Designing a nanobody against the succinate dehydrogenase iron-sulfur subunit

An alanine on a short helix sat at the centre of this site, flanked by a histidine, nearby hydrophobic side chains and a stretch of strand. The target was the iron-sulfur subunit of succinate dehydrogenase from Enterobacteriaceae, possibly just one domain of it, and the binder was a nanobody of 121 residues. All structures and binding effects here came from computation, with nothing measured.

Target sequence: MGTTRWEKRNIAEAIPIWKEELCTQCNHCVAACPHSAIRAKVVSPEAMEHAPASLHSLDVKSRDMRGQKYVLQVAPEDCTGCNLCVEVCPAKDRQNPEIKAINMMSRP

Starting nanobody: QVQLQESGGGLVQAGGSLRLSCAASRSSDGIAANNWYRQPPGMQRELVATIFDDGILYYADSVKGRFTISRDRARNTVYLQMNSLKPEDTGVYYCNAMYFYDHYYDFEGYWGQGTQVTVSS

Predicted starting complex, target first:
Amino acid sequence: MGTTRWEKRNIAEAIPIWKEELCTQCNHCVAACPHSAIRAKVVSPEAMEHAPASLHSLDVKSRDMRGQKYVLQVAPEDCTGCNLCVEVCPAKDRQNPEIKAINMMSRP
Amino acid sequence: QVQLQESGGGLVQAGGSLRLSCAASRSSDGIAANNWYRQPPGMQRELVATIFDDGILYYADSVKGRFTISRDRARNTVYLQMNSLKPEDTGVYYCNAMYFYDHYYDFEGYWGQGTQVTVSS
């Protein structure tokens, strides 16, 4: 059975993956995304208790939202793989500065 | 809602200059970034320059040293000064404004109609 090759599909596209422990919550990645594929959200700790275990979060840094959780989400279906979110991210690993709070990785 | 209007496009010879303006119908309160994109003929839209609310600037490698983004908050206007223009800078230039609402969990982007820039050799 042959698989139909179709020109409109990018099957090996890389997408951004969030490494929350490095994130400074600056929102540069959200602000630069031309397709709104990457989004920042603030949710209650109670909402996080009902979220999938794979959903990573941080305590919100903003004082007026203290006690809430910061979540960065990527919609892969909207992402074109342009790398802009990585380029504008200021947050780097101290020991390995090519690793940022957000990095392009092949889709698993 | 926010309306954005670009102006300043046109036909210019290589080596020339143009200044694009993007006027917003709303103040910069809640702004996260102002972006300039361009779409070359037959190609995808690409980011040219960004000015973030914190004042940090970004430029695509292809325009660094030739283009300057700036913002006049009092006039709600963002500018793109384009110097040393090349034929490959030809395209439709769009301004975009990203606003955040409710402390980071609602972001909305608004786009202008675009202004044509044509650089002849």
């Amino acid at each position: 059975m042959g698989t139909t090759r179709w020109e409109k599909r990018n099957i090996a596209e890389a997408i951004p993956i969030w490494k929350e422990e490095l994130c400074t919550q600056c929102n540069h990645c959200v602000a630069a995304c031309p397709h709104s594929a990457i989004r920042a959200k603030v949710v209650s700790p109670e909402a996080m208790e009902h979220a999938p275990a794979s959903l990573h979060s941080l305590d919100v840094k903003s004082r007026d939202m203290r006690g809430q959780k910061y979540v960065l989400q990527v919609a892969p279906e909207d992402c074109t793989g342009c790398n802009l979110c990585v380029e504008v991210c200021p947050a780097k690993d101290r020991q390995n500065p090519e690793i940022k709070a957000i990095n392009m990785m092949s889709r698993p | 809602q926010v309306q954005l209007q670009e102006s300043g496009g046109g036909l210019v010879q290589a080596g020339g200059s143009l200044r694009l303006s993007c006027a917003a119908s709303r103040s910069s309160d809640g702004i996260a970034a102002n972006n300039w994109y361009r779409q070359p003929p037959g190609m995808q839209r690409e980011l040219v320059a960004t000015i973030f609310d914190d004042g940090i600037l970004y430029y695509a490698d292809s325009v660094k040293g030739r283009f300057t983004i700036s913002r006049d908050r009092a006039r709600n206007t963002v500018y793109l000064q384009m110097n040393s223009l090349k034929p490959e800078d030809t395209g439709v230039y769009y301004c975009n404004a990203m606003y955040f609402y409710d402390h980071y969990y609602d972001f909305e982007g608004y786009w202008g109609q675009g202004t044509q820039v044509t650089v002849s050799s």

Residues were numbered sequentially along each chain, without an antibody numbering scheme. At the start, the binder's CDR1 and framework formed hydrogen bonds to the target backbone at Ala31 and Ala32. CDR2 covered the target's His28, Glu87 and Val88, while CDR3 reached from Asn27 and Val30 to Val42 and Met65. Each trial altered the best design so far, called the incumbent, and was compared with it.

Trial 1. With valine in place of Ile56 and tyrosine in place of His103, the binder came out level in the prediction. The valine, in CDR2, still rested against the target's His28. In CDR3, the tyrosine gave up the histidine's contacts with target Asp64 and Met65, and binder Asp102 came near the like-charged Asp64. Binder Tyr105 gained a hydrogen bond to target Asn27 and contact with Ala40, perhaps offsetting these costs. Neither change was kept.

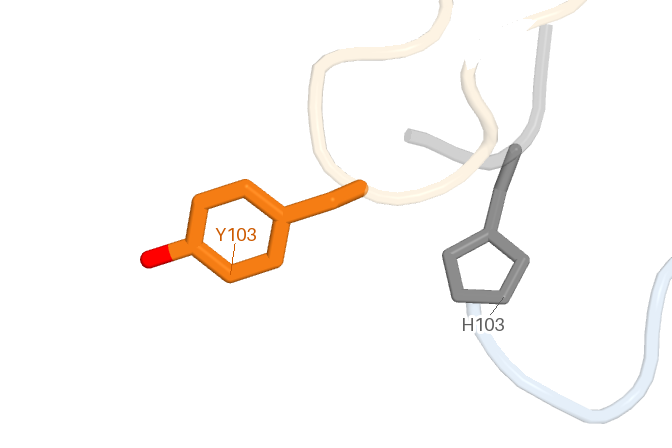
Tyrosine in place of His103, with the old binder laid onto the new pose and no target residue near enough to draw; close-ups show old side chains in gray, new ones in orange and target residues in blue. Only one of the repeated predictions is pictured each time, with dashes for its possible hydrogen bonds; only those that persist from model to model count as bonds in the text.

Trial 2. Leucine in place of Phe52 and threonine in place of Met98 brought a large predicted loss. The CDR2 phenylalanine had spanned the target's His28, Ala31 and Val88, and the CDR3 methionine had also touched Ala31. Shrinking both may have left that alanine poorly covered, but the variant could not be placed reliably, so this remained an inference.

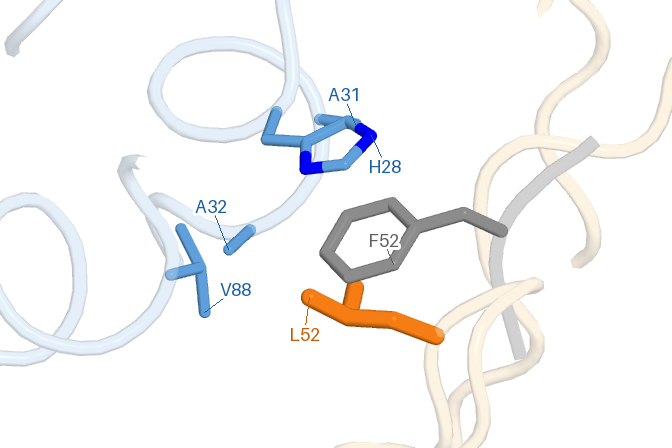
Leucine in place of Phe52, beside target His28, Ala31, Ala32 and Val88.

Trial 3. A variant with arginine in place of Asn35 and glycine in place of Tyr105 scored far below the incumbent. Asn35, in CDR1, had formed a hydrogen bond to the backbone of target Ala31, and Tyr105 had lain against target Val42. Arginine may have been too long for the first role, and glycine had no side chain for the second. No dependable model of the complex emerged to tell these effects apart.

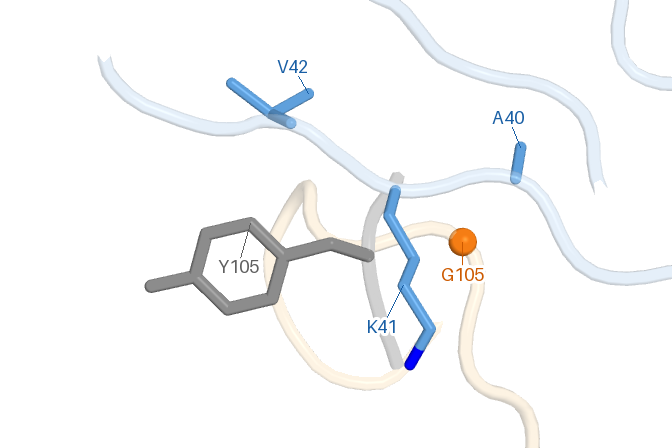
Glycine in place of Tyr105, near target Ala40, Lys41 and Val42.

Trial 4. Valine in place of Ile56, this time with glutamate in place of Tyr101, left the prediction essentially unchanged. The valine again preserved the contact with target His28. Neither residue at CDR3 position 101 engaged the target consistently, which probably explained why so different a side chain mattered so little. The incumbent stayed.

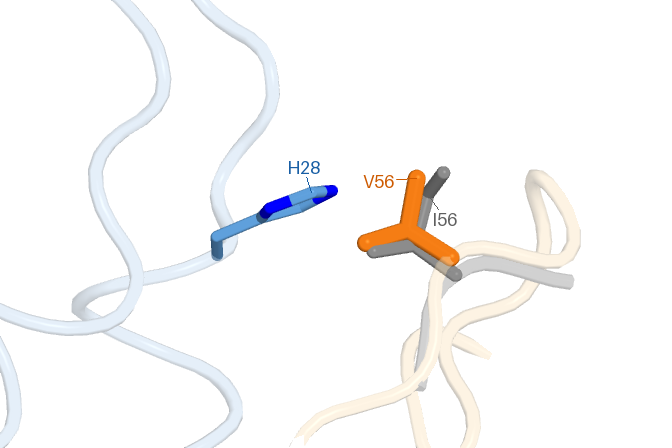
Valine in place of Ile56, next to target His28.

Trial 5. Putting valine in place of Met98 and leucine in place of Phe107 gave a design that scored about even with the incumbent. Valine maintained the contact with target Ala31. Leucine still met target Val30, although it no longer reached Asn27 as the ring had. Smaller hydrophobic residues thus seemed adequate at these CDR3 positions in this setting, but they were not carried forward.

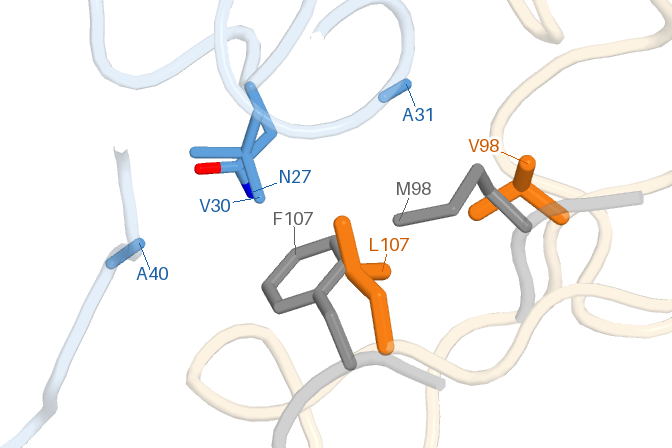
Leucine in place of Phe107 and valine in place of Met98, with target Asn27, Val30, Ala31 and Ala40.

Trial 6. With phenylalanine in place of Asn35 and tryptophan in place of His103, the design was expected to be a much weaker binder. Its position on the target was uncertain. Phenylalanine could not reproduce the asparagine's side-chain hydrogen bonding near target Ala31, and added bulk there. That seemed the likelier problem, since His103 had been replaced harmlessly in trial 1, though tryptophan might also have crowded target Asp64 and Met65.

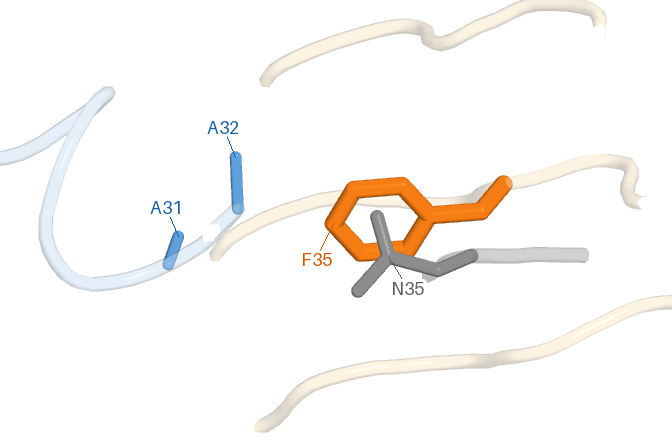
Phenylalanine in place of Asn35, beside target Ala31 and Ala32.

Trial 7. Leucine in place of Tyr58 and serine in place of Tyr104 came out behind in the prediction. Tyr58, in CDR2, had formed a hydrogen bond to target Glu87 while lying against Glu87 and Val88. Tyr104, in CDR3, had only grazed target Lys41 and Met65. The variant yielded no trustworthy binding geometry, but the old contacts suggested that Tyr58 had more to lose.

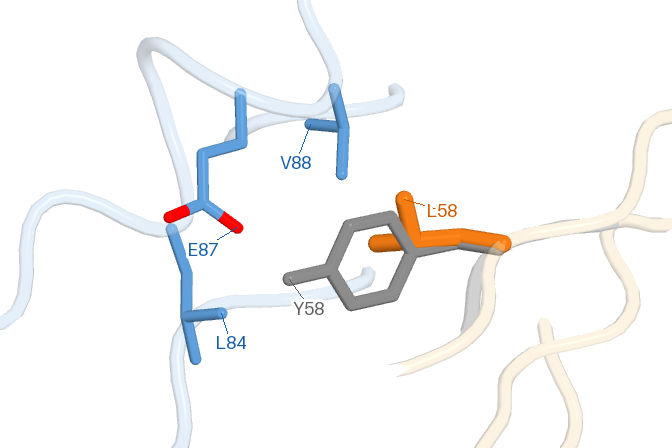
Leucine in place of Tyr58, near target Leu84, Glu87 and Val88.

Trial 8. Leucine in place of Phe52, paired with arginine in place of Phe107, scored far below the incumbent. The pair removed one ring from the target's His28, Ala31 and Val88 and another from Asn27 and Val30. A charged arginine was plausibly a poor neighbour for Val30. However, the new contacts could not be established, and the leucine had already featured in one large predicted loss.

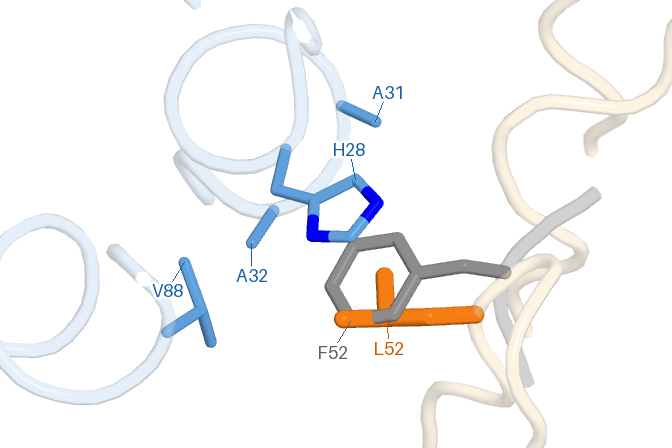
Target His28, Ala31, Ala32 and Val88 around leucine in place of Phe52.

Trial 9. Glycine in place of Ala33 and lysine in place of Met98 produced a predicted gain. Lysine retained the methionine's contact with target Ala31 and added hydrogen bonds to the backbone of Ala31 and Cys33. Carbonyl groups at the end of a helix often lack partners, so a long side chain with a positive tip plausibly suited this spot. Glycine, in CDR1, brushed Ala31 as lightly as alanine had, and its share of the gain was unknown. Binder Ala32 and Asp54 settled against target Ala31 and His28 respectively, while Tyr58 lost its packing against Glu87. This design became the incumbent.

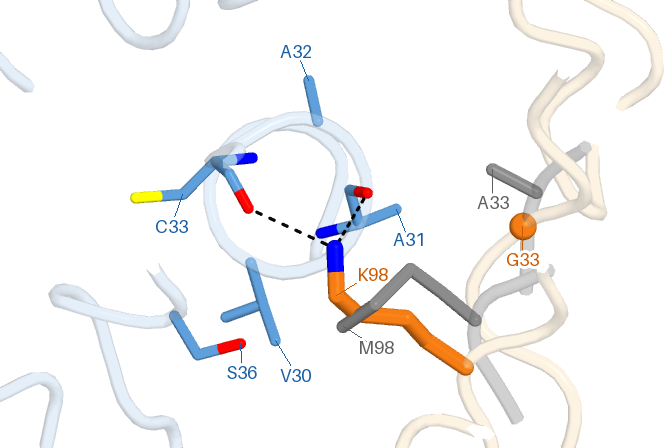
Lysine in place of Met98 and glycine in place of Ala33, with target Val30, Ala31, Ala32, Cys33 and Ser36.

Trial 10. With threonine in place of Asn34 and glutamate in place of Asp106, the binder came out ahead in the prediction. The CDR3 aspartate had only skimmed target Arg39 and Ala40, whereas the longer glutamate lay against Lys41. Extra reach toward a positive residue may have helped, although no salt bridge was identified. Neither residue at CDR1 position 34 held a lasting contact with the target, so the contacts did not explain any contribution from it. Both changes were carried forward.

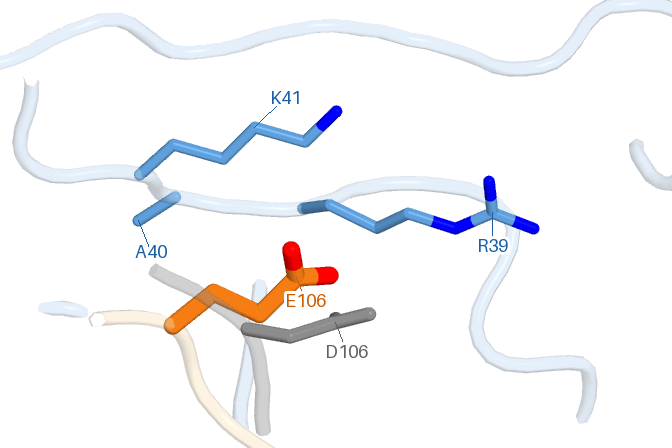
Glutamate in place of Asp106, alongside target Arg39, Ala40 and Lys41.

Trial 11. Serine in place of Gly33 and phenylalanine in place of Tyr58 fell far behind the new incumbent in the prediction. Phenylalanine touched target Glu87 and Val88 but lacked the hydroxyl to bond with Glu87. Serine formed a hydrogen bond to the backbone of target Ala31, while binder Asn35 lost its own, and Lys98 lost its packing against target Val30. Binder Tyr105 found extra contacts, but these apparently could not compensate.

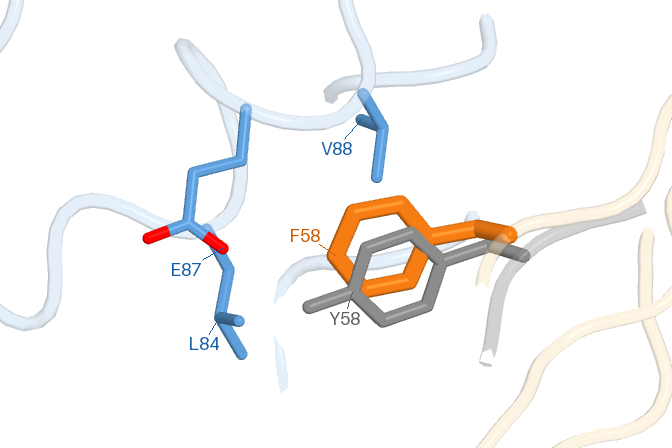
Phenylalanine in place of Tyr58, facing target Leu84, Glu87 and Val88.

Trial 12. Glutamine in place of Asn96 and tyrosine in place of Phe100, both in CDR3, led to a large predicted loss. Glutamine stayed at the fringe of target Ala31 and Pro34. Phe100 had rested on target Val42 and Met65, but tyrosine left that hydrophobic patch and merely brushed Asn27. Binder Tyr105 acquired new neighbours, and Lys98 lost its hydrogen bond to target Ala31. Either change could have rearranged the loop in this way.

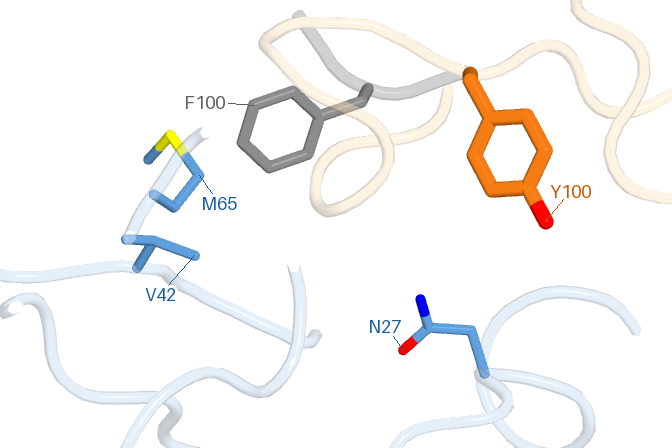
Tyrosine in place of Phe100, with target Asn27, Val42 and Met65.

Trial 13. With glycine in place of Tyr105 and leucine in place of Glu106, the design was expected to bind more weakly. In the incumbent, Tyr105 had both covered target Val42 and shared a backbone-to-backbone hydrogen bond with it. Glycine kept only a faint contact with that strand, perhaps because it made the loop more flexible. Leucine lost the glutamate's contact with target Lys41, and binder Lys98 no longer bonded to the backbone of Val30.

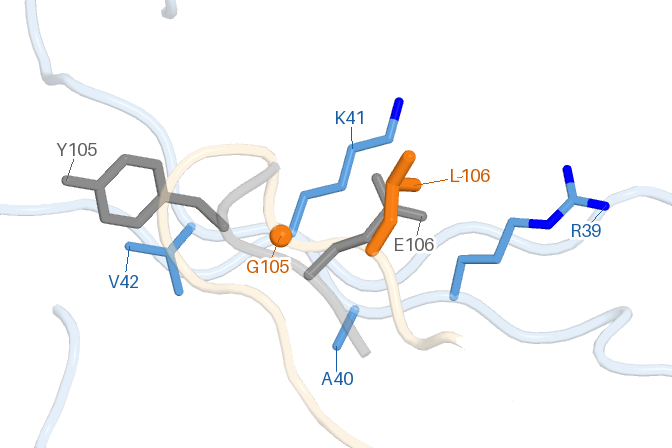
Glycine in place of Tyr105 and leucine in place of Glu106, along target Arg39, Ala40, Lys41 and Val42.

Trial 14. Glutamate in place of Gly33 and valine in place of Phe107 scored far below the incumbent. Glutamate introduced bulk and negative charge where glycine had lain near target Ala31. Valine was probably too short to cover target Asn27, Val30 and Ala40 as the phenylalanine had. With no reliable placement of the binder, both explanations stayed tentative.

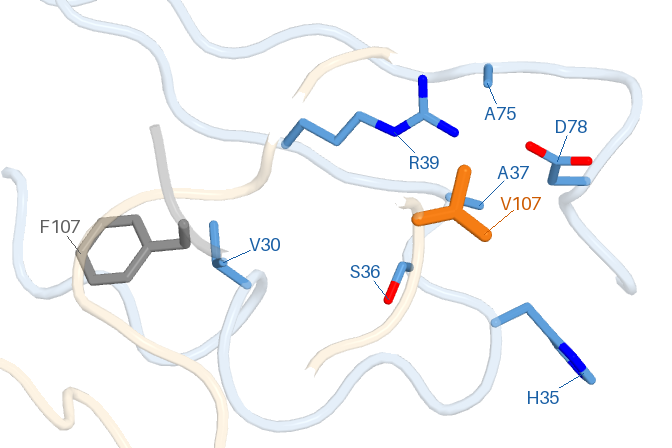
Valine in place of Phe107, with the variant laid onto the earlier design's pose near target Val30, His35, Ser36, Ala37, Arg39, Ala75 and Asp78.

Trial 15. Leucine in place of Phe52 and isoleucine in place of Tyr58 made for a much weaker predicted binder. Leucine still reached target His28 and Val88 but missed Ala31. Isoleucine met target Leu84 and Val88, with no hydrogen bond to Glu87. The nanobody shifted, and its Asn35 and Tyr37 lost their bonds to the target backbone, suggesting that the two CDR2 rings had helped hold it in register.

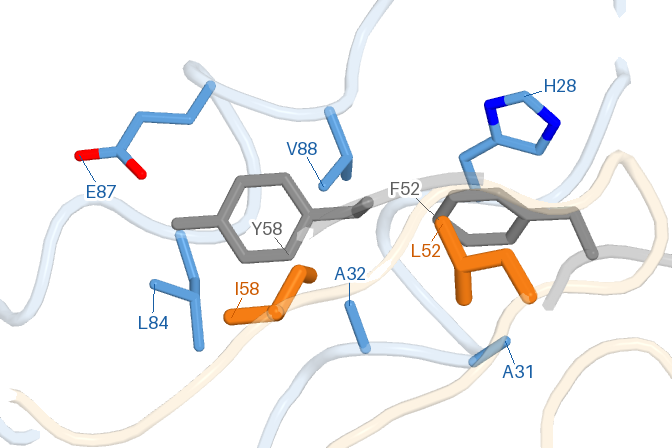
Leucine in place of Phe52 and isoleucine in place of Tyr58, with target His28, Ala31, Ala32, Leu84, Glu87 and Val88.

Trial 16. Valine in place of Ile56 and leucine in place of Phe107 came out behind in the prediction. Valine held the contact with target His28, but leucine retained only Val30 of the ring's former partners. Binder Phe100 moved from target Val42 toward Asn27 and Val30, and Lys98 lost its hydrogen bond to Val30. Both changes had appeared in neutral trials before Lys98 was introduced, so their cost may have depended on the surrounding loop or on their being combined.

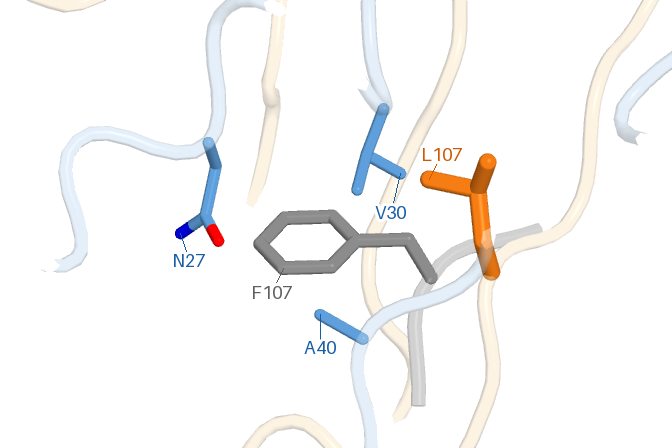
Leucine in place of Phe107, near target Asn27, Val30 and Ala40.

Trial 17. Leucine in place of Gly33 and serine in place of Asn35 gave a large predicted loss. Leucine pressed against target Ala31 and Ala32, while the shorter serine lost the asparagine's hydrogen bond. The binder moved, separating its Phe52 from Ala31 and breaking the bond from Tyr37 to the backbone of target Ala32. The added bulk may have displaced the established contacts, though the serine could also have been responsible.

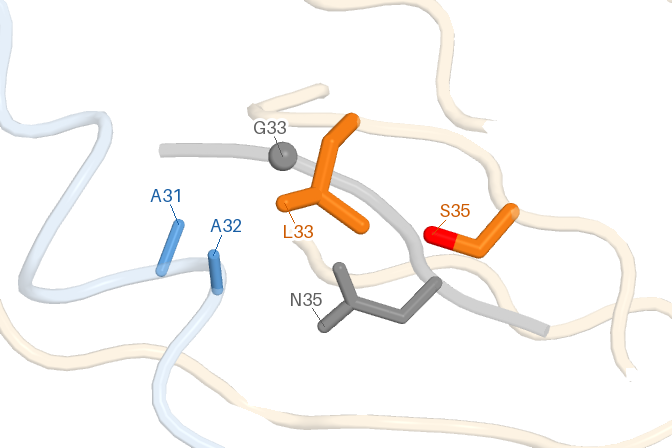
Leucine in place of Gly33 and serine in place of Asn35, beside target Ala31 and Ala32.

The best design overall came from trial 10 and differed from the start by Gly33, Thr34, Lys98 and Glu106. It scored far above the starting nanobody in the prediction, although its modelled interface carried only moderate confidence.

Final nanobody: QVQLQESGGGLVQAGGSLRLSCAASRSSDGIAGTNWYRQPPGMQRELVATIFDDGILYYADSVKGRFTISRDRARNTVYLQMNSLKPEDTGVYYCNAKYFYDHYYEFEGYWGQGTQVTVSS

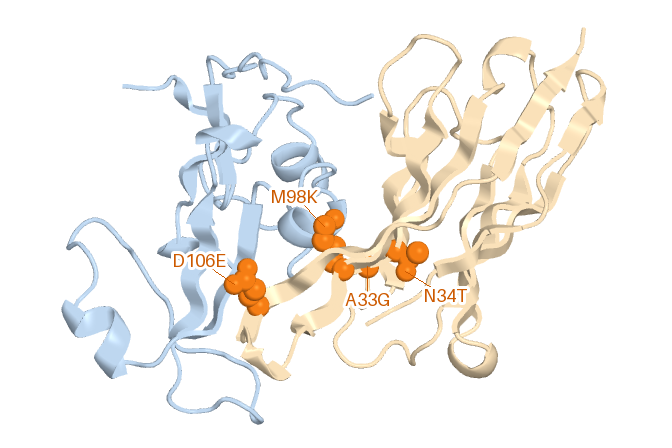
The whole final complex, with the target in pale blue, the binder in pale orange and the side chains that differ from the start as orange spheres.

Because changes always came in pairs, the preferences at single positions remained inferences. Above all, the predictions favored a binder that satisfied the target's exposed backbone from Val30 to Cys33, using a long, positive lysine at 98, a compact asparagine at 35 and the framework tyrosine at 37. Around that centre they favored aromatic residues: Phe52 over target His28, Ala31 and Val88, Tyr58 with its hydroxyl toward Glu87, Phe100 and Tyr105 at Val42, and Phe107 across Asn27, Val30 and Ala40. Glutamate at binder position 106 appeared to suit target Lys41. Binder Asp54 and Ile56 attended target His28, and framework Leu47 and Trp111 covered Leu84 and Pro34, while positions 101 and 103 seemed more tolerant.

The predictions argued against anything larger than alanine at binder position 33, against replacing Asn35, Phe52 or Tyr58, and against glycine at 105. They also disfavored new contacts that came at the expense of the hydrogen bonds to the target's backbone.